# A nanobody against the helical surface of a DUF1844 protein

The surface covered by the nanobody was mostly helical, with nonpolar side chains lying among aspartates and glutamines, and it extended into a short loop near the N-terminus. It belonged to a DUF1844 domain-containing protein from an Armatimonadota bacterium. All structures and effects on binding described here were computed, not measured.

Target sequence: MDRTEQGPLQVHDVIALMLDQMAGIAWQKLGLHPDPITGTTHADLAQAKVAIDLCAHLAGLIHPRLDPADQRQIDNLLNDLRANYMQRT

Starting nanobody sequence: QVQLVETGGGLVQAGGSLRLSCAASGRSISDYGMAWFRQAPGTEREFVALITESWIRLYADSVKGRFVISRDNDKNMAYLQMNSLKSEDTAIYYCGAIDPNKLYGYRSPDAYDYWGQGTQVTVSS

Backbone model:
């Protein structure tokens, strides 16, 4: 696969992708997106909290390295996740 | 099936700007990550920028700070704003769509399910 590589993976880029995927899981556990295995919505707020807390930690690791537009989008994501969590507790 | 068509390429002076557009049809891009790659003659297709289905943007080091990827899901469009262009940016630019389940392969052309035909960008010194 030498022809497809663009140099080594960067840890902060991977952290950003981990944040993206964990946010998707947070929406699923809030019951706002379908579960990828069952295809139905199913709230589990204990797991939603775990996912949201991890999103916040991952965001903290990458936030200072982002331009202001990306920083604002991550802030909005976290605010939206937290607000939806609070509304259901 | 997603069909992708790039536009906006052309000839520009070094230091100038161009905005590339990627029009999608067949399906909404809201379910995909969207990326730009580029290929100069005699080279492999190299990663330029990714915007995930929601909001995460990643860039190749060579374009960071100069290029801005964006998307408009309502218009089914992705864009690449290219500023402070250099002769090294001369290439055919390709728009690609990637399933979110493959995102860790975002730098590899092989991870992308759909490609446009490409648009030529030529930066003169």
């Amino acid at each position: 696969m030498d022809r497809t590589e663009q140099g080594p993976l960067q840890v902060h880029d991977v952290i950003a992708l981990m944040l993206d995927q964990m946010a998707g899981i947070a929406w699923q556990k809030l019951g706002l997106h379908p579960d990828p295995i069952t295809g139905t919505t199913h709230a589990d707020l204990a797991q939603a909290k775990v996912a949201i807390d991890l999103c916040a930690h991952l965001a903290g690791l990458i936030h200072p390295r982002l331009d202001p537009a990306d920083q604002r989008q991550i802030d909005n994501l976290l605010n939206d996740l937290r607000a939806n969590y609070m509304q259901r507790t | 099936q997603v069909q992708l068509v790039e536009t906006g390429g052309g000839l520009v002076q070094a230091g100038g700007s161009l905005r590339l557009s990627c029009a999608a049809s067949g399906r909404s891009i809201s379910d995909y990550g969207m990326a730009w790659f580029r290929q100069a003659p005699g080279t492999e297709r190299e990663f330029v920028a990714l915007i995930t289905e929601s909001w995460i943007r990643l860039y190749a080091d060579s374009v960071k700070g100069r290029f801005v990827i964006s998307r408009d899901n309502d218009k089914n469009m992705a864009y690449l704003q290219m500023n402070s262009l250099k002769s090294e940016d001369t290439a055919i630019y390709y728009c690609g769509a990637i399933d979110p389940n493959k995102l860790y392969g975002y730098r590899s052309p092989d991870a992308y399910d759909y490609w446009g035909q490409g648009t030529q960008v030529t930066v003169s010194s």

Residues were numbered sequentially along each chain, not by an antibody scheme. Initially, the binder's CDR2 loop set Thr52, Ser54 and Ile56 around target Asp20, paired Arg57 with target Asp70, and laid Leu58 against target Asp13 and Leu17. In CDR3, Tyr104 and Tyr106 also met target Leu17, while Arg107 and the framework reached the target's N-terminal segment. Each trial made one binder mutation in the baseline, the best design up to that point.

## CDR2 and the edge of CDR3

In trial 1, Leu58Glu came out behind the baseline in the prediction. The CDR2 leucine had rested against target Asp13 and Leu17, and the variant could not be placed reliably. A likely cost was the exchange of nonpolar surface for a negative charge beside an aspartate.

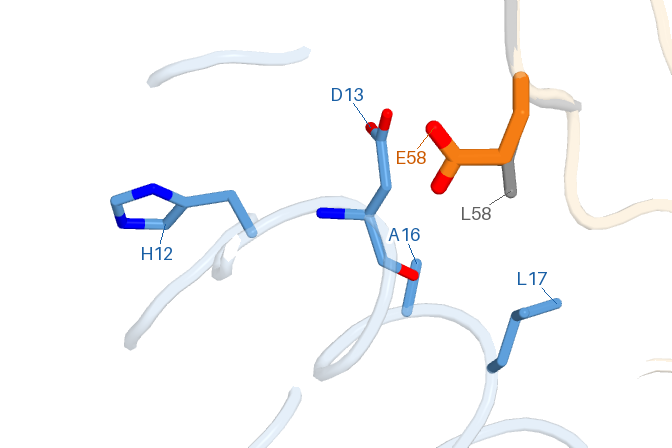
Leu58Glu laid onto the earlier pose, with the old side chain gray, the new one orange, and target His12, Asp13, Ala16 and Leu17 blue. The close-ups each come from a single predicted structure, whose polar contacts are dashed; the description keeps to bonds found in a majority of the models.

Trial 2, Leu58Phe, also fell behind in the prediction. Phenylalanine preserved the nonpolar character of the residue facing target Asp13 and Leu17, yet no dependable arrangement of the complex emerged. Hydrophobicity alone was apparently insufficient, and the broad, rigid ring may have fitted poorly where leucine had sat.

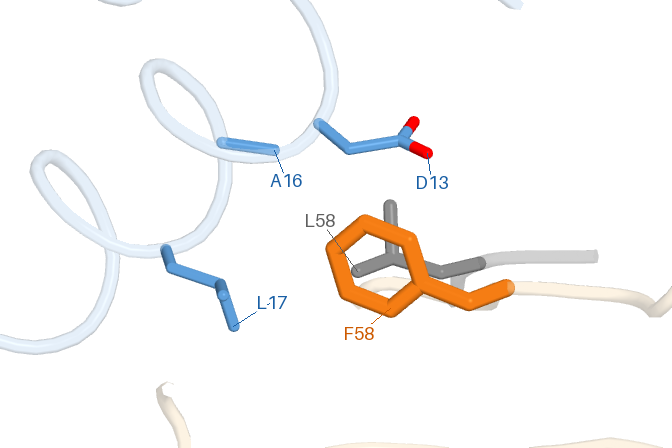
Leu58Phe beside target Asp13, Ala16 and Leu17.

Asp110Tyr, in trial 3, finished about level with the baseline and was not kept. Neither side chain at this CDR3 position made a lasting contact with the target, which probably explained why trading a charge for an aromatic ring mattered so little.

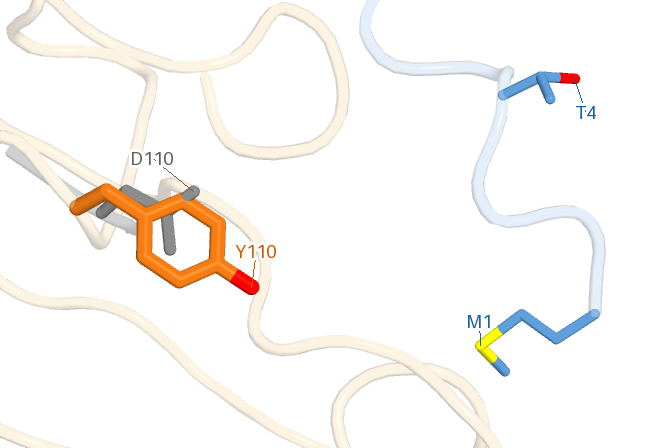
Asp110Tyr with target Met1 and Thr4.

Trial 4 introduced Ser54Pro, which the prediction put behind. The CDR2 serine had formed a hydrogen bond with target Asp20, whereas the variant's placement was uncertain. Proline has neither a hydroxyl nor a backbone NH to donate, and its ring restricts the backbone, so lost hydrogen bonding or an altered loop shape could have been responsible.

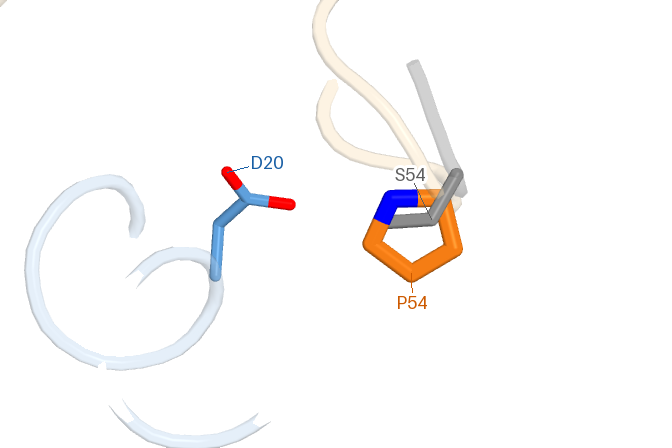
Ser54Pro beside target Asp20.

With Ser108Asn in trial 5, the prediction was essentially unchanged, and the baseline stood. The CDR3 serine had no persistent partner, while asparagine leaned against target Arg3. Binder Tyr106 gained contact with target Leu9, and binder Phe47 lost its packing against target Gln6. Together these changes brought no evident benefit.

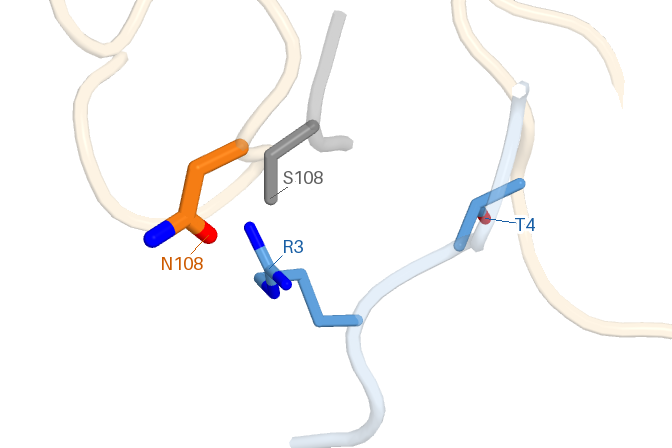
Ser108Asn with target Arg3 and Thr4.

Trial 6, Pro109Tyr, likewise came out about even and was set aside. Neither proline nor tyrosine engaged the target consistently, although binder Phe47 again lost its packing against target Gln6. This part of CDR3 seemed to contribute little to the interface.

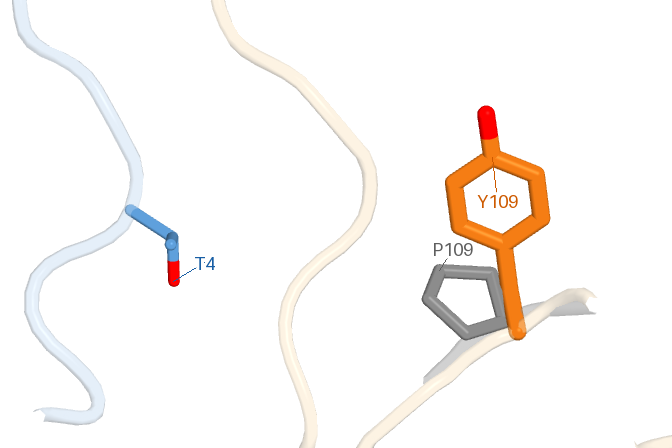
Pro109Tyr with target Thr4.

In trial 7, Leu58Thr ended behind in the prediction. The leucine's contacts with target Asp13 and Leu17 gave way to a complex too uncertain to interpret. Threonine is shorter and more polar, and it branches nearer the backbone. Taken with glutamate and phenylalanine, it suggested that this site favored both the shape and the nonpolar surface of leucine.

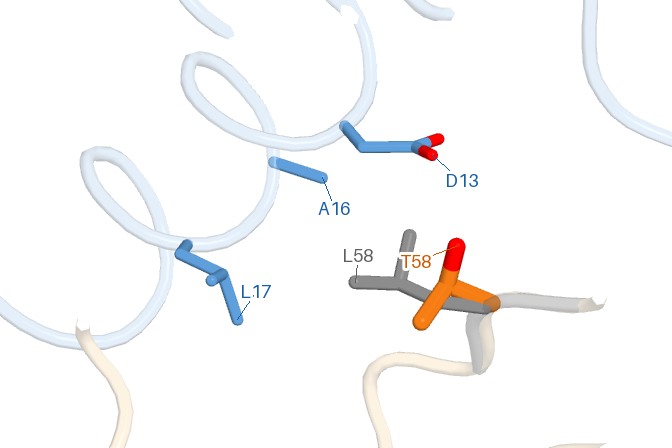
Leu58Thr laid onto the earlier pose, with target Asp13, Ala16 and Leu17.

## CDR3 along the central helix

Pro100Ile, in trial 8, came out neither ahead nor behind and was not retained. Proline had only grazed target Gln21, and isoleucine found no regular partner. Binder Phe47 once more lost its packing against target Gln6 without an apparent penalty, suggesting that this contact was dispensable.

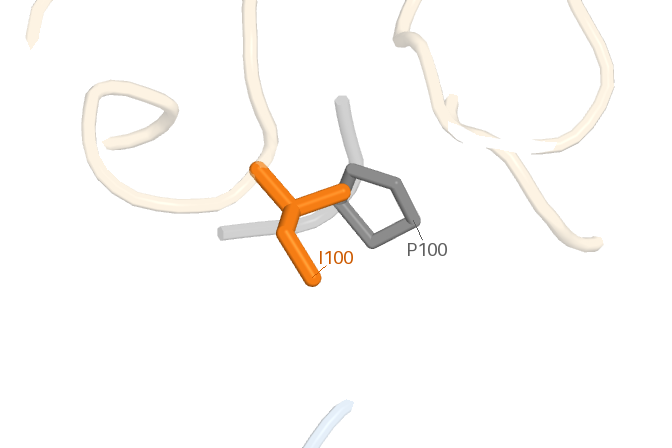
Pro100Ile, with no target residue near enough to be drawn.

Trial 9 made the mutation Tyr106Lys, and the design dropped behind in the prediction. Tyrosine had offered a hydrogen bond to target Asp13 and a packing surface to target Leu17. Lysine could in principle pair with the aspartate, but no trustworthy model of the variant supported this. Its flexible, charged chain was probably a poor substitute for the ring.

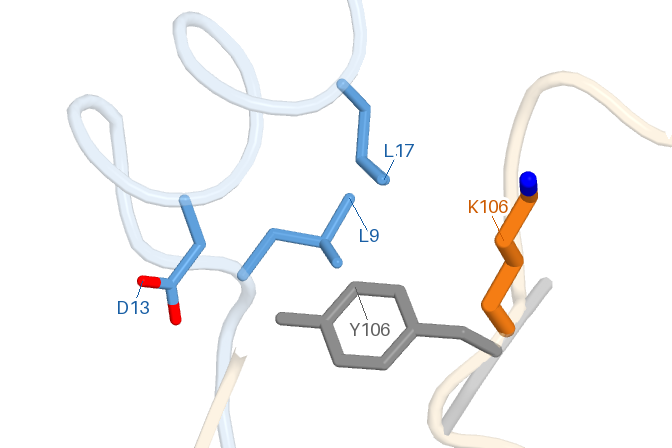
Tyr106Lys laid onto the earlier pose, with target Leu9, Asp13 and Leu17.

In trial 10, Leu103Met came out ahead in the prediction and became the baseline. Leucine had merely brushed target Leu17 and Asp20, whereas methionine settled against Leu17. Its longer, unbranched chain may have reached that nonpolar surface more easily. The gain came despite lost packing between binder Phe47 and target Gln6, and between binder Ile56 and target Ile74.

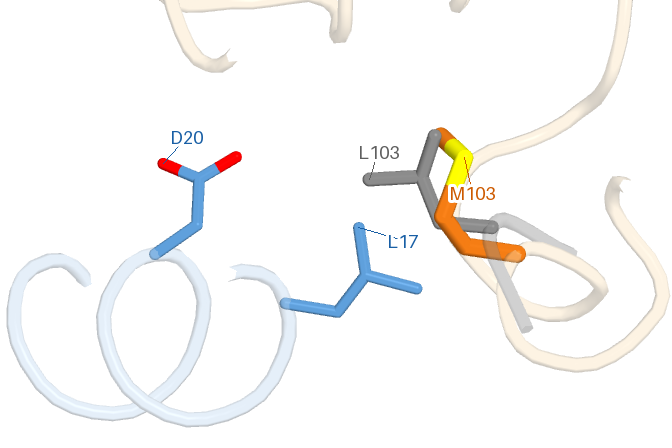
Leu103Met beside target Leu17 and Asp20.

## The surface around target Asp20 and Gln21

Ser54Gln, in trial 11, moved ahead of the new baseline in the prediction and was carried forward. Serine had hydrogen-bonded to target Asp20. Glutamine bonded to that residue through its backbone, lay against target Asp20 and Ala23, and formed a hydrogen bond with target Trp27. Unlike proline, it preserved the backbone NH, and its longer polar side chain plausibly helped by reaching farther along the helix.

Other contacts shifted too. Binder Ile56 regained target Ile74, and binder Pro100 and Arg107 added hydrogen bonds to target Gln21 and Gly7, respectively. Meanwhile, binder Trp55 lost contact with target Ile74, Met103 its packing against target Leu17, and Tyr104 its hydrogen bond to target Gln21.

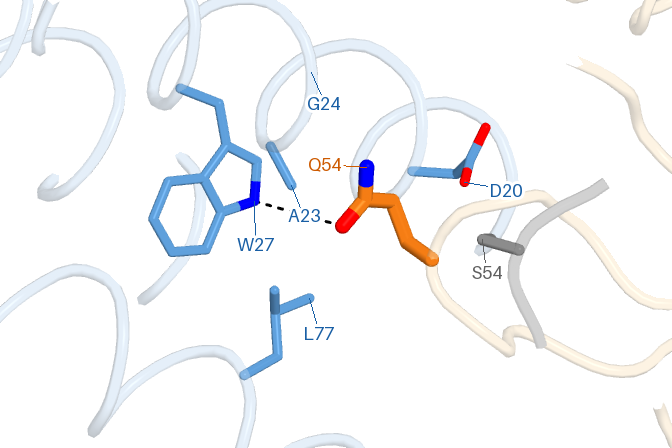
Ser54Gln with target Asp20, Ala23, Gly24, Trp27 and Leu77.

Trial 12, Ile56Leu, landed behind in the prediction. Both isomers touched target Ala16 and Asp20, but leucine met target Leu17 in place of Ile74. Nearby, binder Gln54 rearranged its hydrogen bonding with target Asp20 and lost target Ala23 and Trp27. New contacts from framework Glu46 to target Thr4 and Gln6 did not compensate. Moving the side-chain branch was apparently enough to disturb the fit of CDR2.

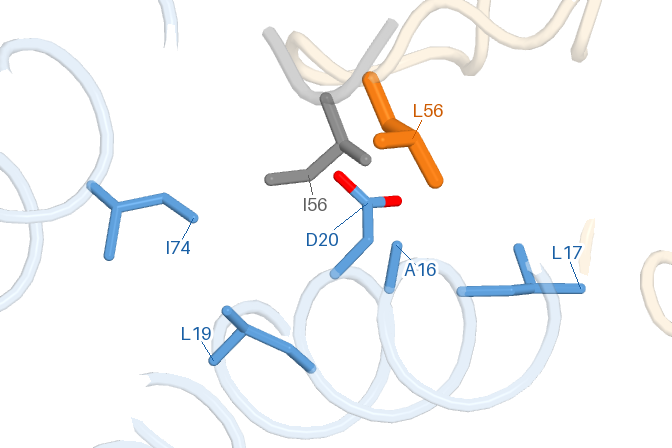
Ile56Leu among target Ala16, Leu17, Leu19, Asp20 and Ile74.

Trial 13 introduced Tyr104Phe, which the prediction placed ahead, and it joined the baseline. The CDR3 ring kept its contacts with target Val14, Leu17 and Gln21 and added Met18, while binder Arg107 gained packing against target Leu9. Tyrosine's hydrogen bond to target Gln21 had already disappeared in trial 11, so removing the hydroxyl probably cost little and suited the largely nonpolar patch.

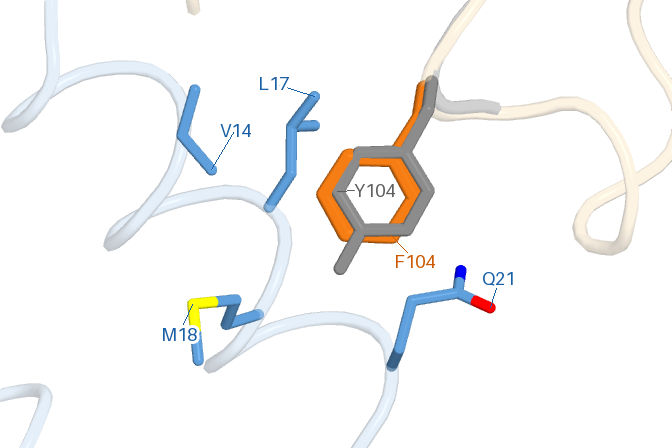
Tyr104Phe with target Val14, Leu17, Met18 and Gln21.

In trial 14, Thr52Ile came out far behind in the prediction. The CDR2 threonine had both nestled against target Asp20 and hydrogen-bonded to it, and the variant had no well-defined position on the target. Isoleucine kept the branching but replaced the hydroxyl with a larger nonpolar group, which would be expected to crowd the carboxylate and deprive it of a partner.

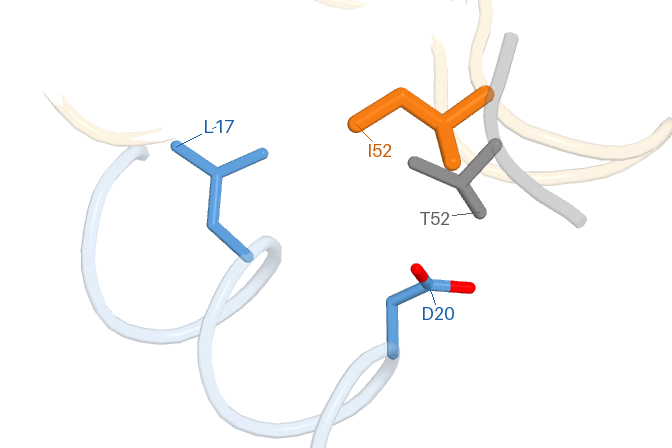
Thr52Ile beside target Leu17 and Asp20.

Thr52Lys, in trial 15, also left the design far behind. Lysine stayed in contact with target Asp20 and formed a salt bridge where threonine had made a hydrogen bond, but the nanobody shifted. Binder Trp55 gained contacts with target Leu19, Asp20 and Asp70, while binder Gln54 lost its packing against target Asp20 and Ala23 and its bond to Trp27. Complementary charge seemingly could not make up for excess length at a site suited to a small hydrogen-bond donor.

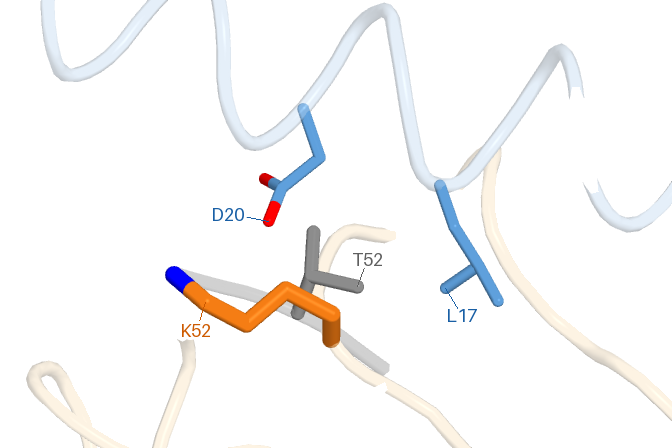
Thr52Lys beside target Leu17 and Asp20.

Trial 16 tested the reversion Met103Leu, which ran about level in the prediction, so methionine stayed. Both residues now only skimmed target Leu17, Asp20 and Gln21. With leucine, binder Arg107 lost a hydrogen bond to the backbone of target Pro8 and its contact with Leu9. Methionine's earlier advantage may have faded when its packing against target Leu17 loosened, an example of how a mutation's value can depend on its surroundings.

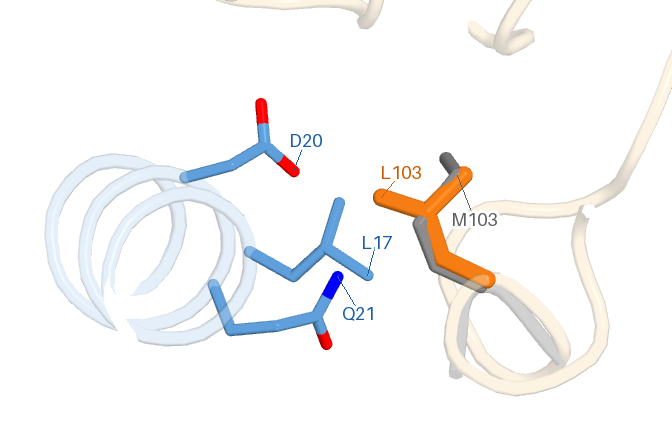
Met103Leu with target Leu17, Asp20 and Gln21.

In trial 17, Ile56Ser fell far behind in the prediction. Isoleucine had spanned target Ala16, Leu19, Asp20 and Ile74, whereas serine reached only Asp20, to which it added a hydrogen bond. Binder Gln54 lost target Ala23 and Trp27, and binder Trp55 lost target Gln73, although Met103 gained packing against target Leu17 and Gln21. The new polar bond was probably a poor exchange for the nonpolar bulk that had seated CDR2.

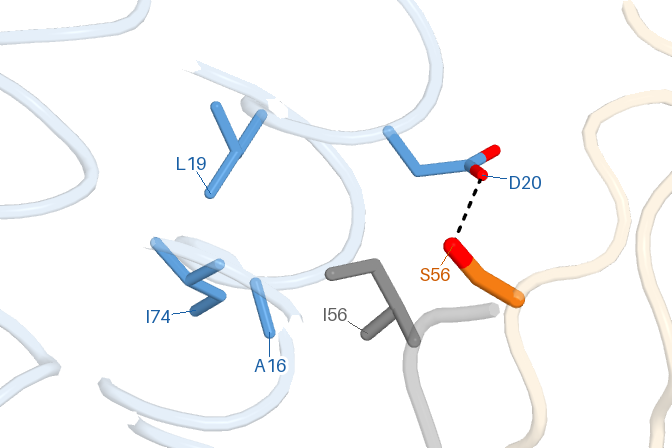
Ile56Ser among target Ala16, Leu19, Asp20 and Ile74.

## The interface as a whole

The best design carried Ser54Gln, Leu103Met and Tyr104Phe. It came out far ahead of the starting nanobody in the prediction, and its interface was modelled with moderate confidence.

Final sequence: QVQLVETGGGLVQAGGSLRLSCAASGRSISDYGMAWFRQAPGTEREFVALITEQWIRLYADSVKGRFVISRDNDKNMAYLQMNSLKSEDTAIYYCGAIDPNKMFGYRSPDAYDYWGQGTQVTVSS

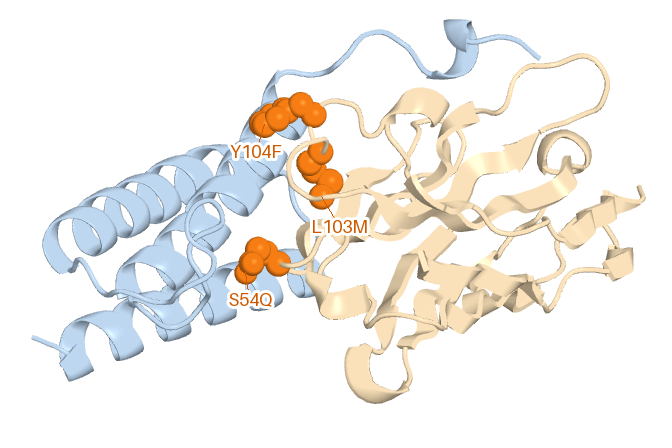
The final complex, with the target pale blue, the binder pale orange, and the side chains changed by Ser54Gln, Leu103Met and Tyr104Phe as orange spheres.

Around target Asp20, the predictions favored polar binder residues of particular lengths: a small hydroxyl-bearing threonine at 52, and a glutamine at 54 that reached target Ala23 and Trp27. Beside them, they favored closely fitted aliphatic residues, with Ile56 bridging target Ala16, Leu19 and Ile74, and Leu58 covering target Asp13 and Leu17. In CDR3, they favored aromatic rings around target Leu17, supplied by Phe104 and Tyr106. Binder Arg57 paired with target Asp70, and Arg107 bonded to the target backbone from Gln6 to Pro8, although neither arginine was tested by mutation.

The predictions disfavored larger residues at binder position 52, proline at 54, a reshaped or small polar side chain at 56, every replacement tried at 58, and lysine at 106. The mutations at 100 and 108 to 110 made little difference, and 103 ultimately accepted either methionine or leucine. On this surface, preserving the fit of CDR2 was predicted to matter more than adding a salt bridge or hydrogen bond to target Asp20.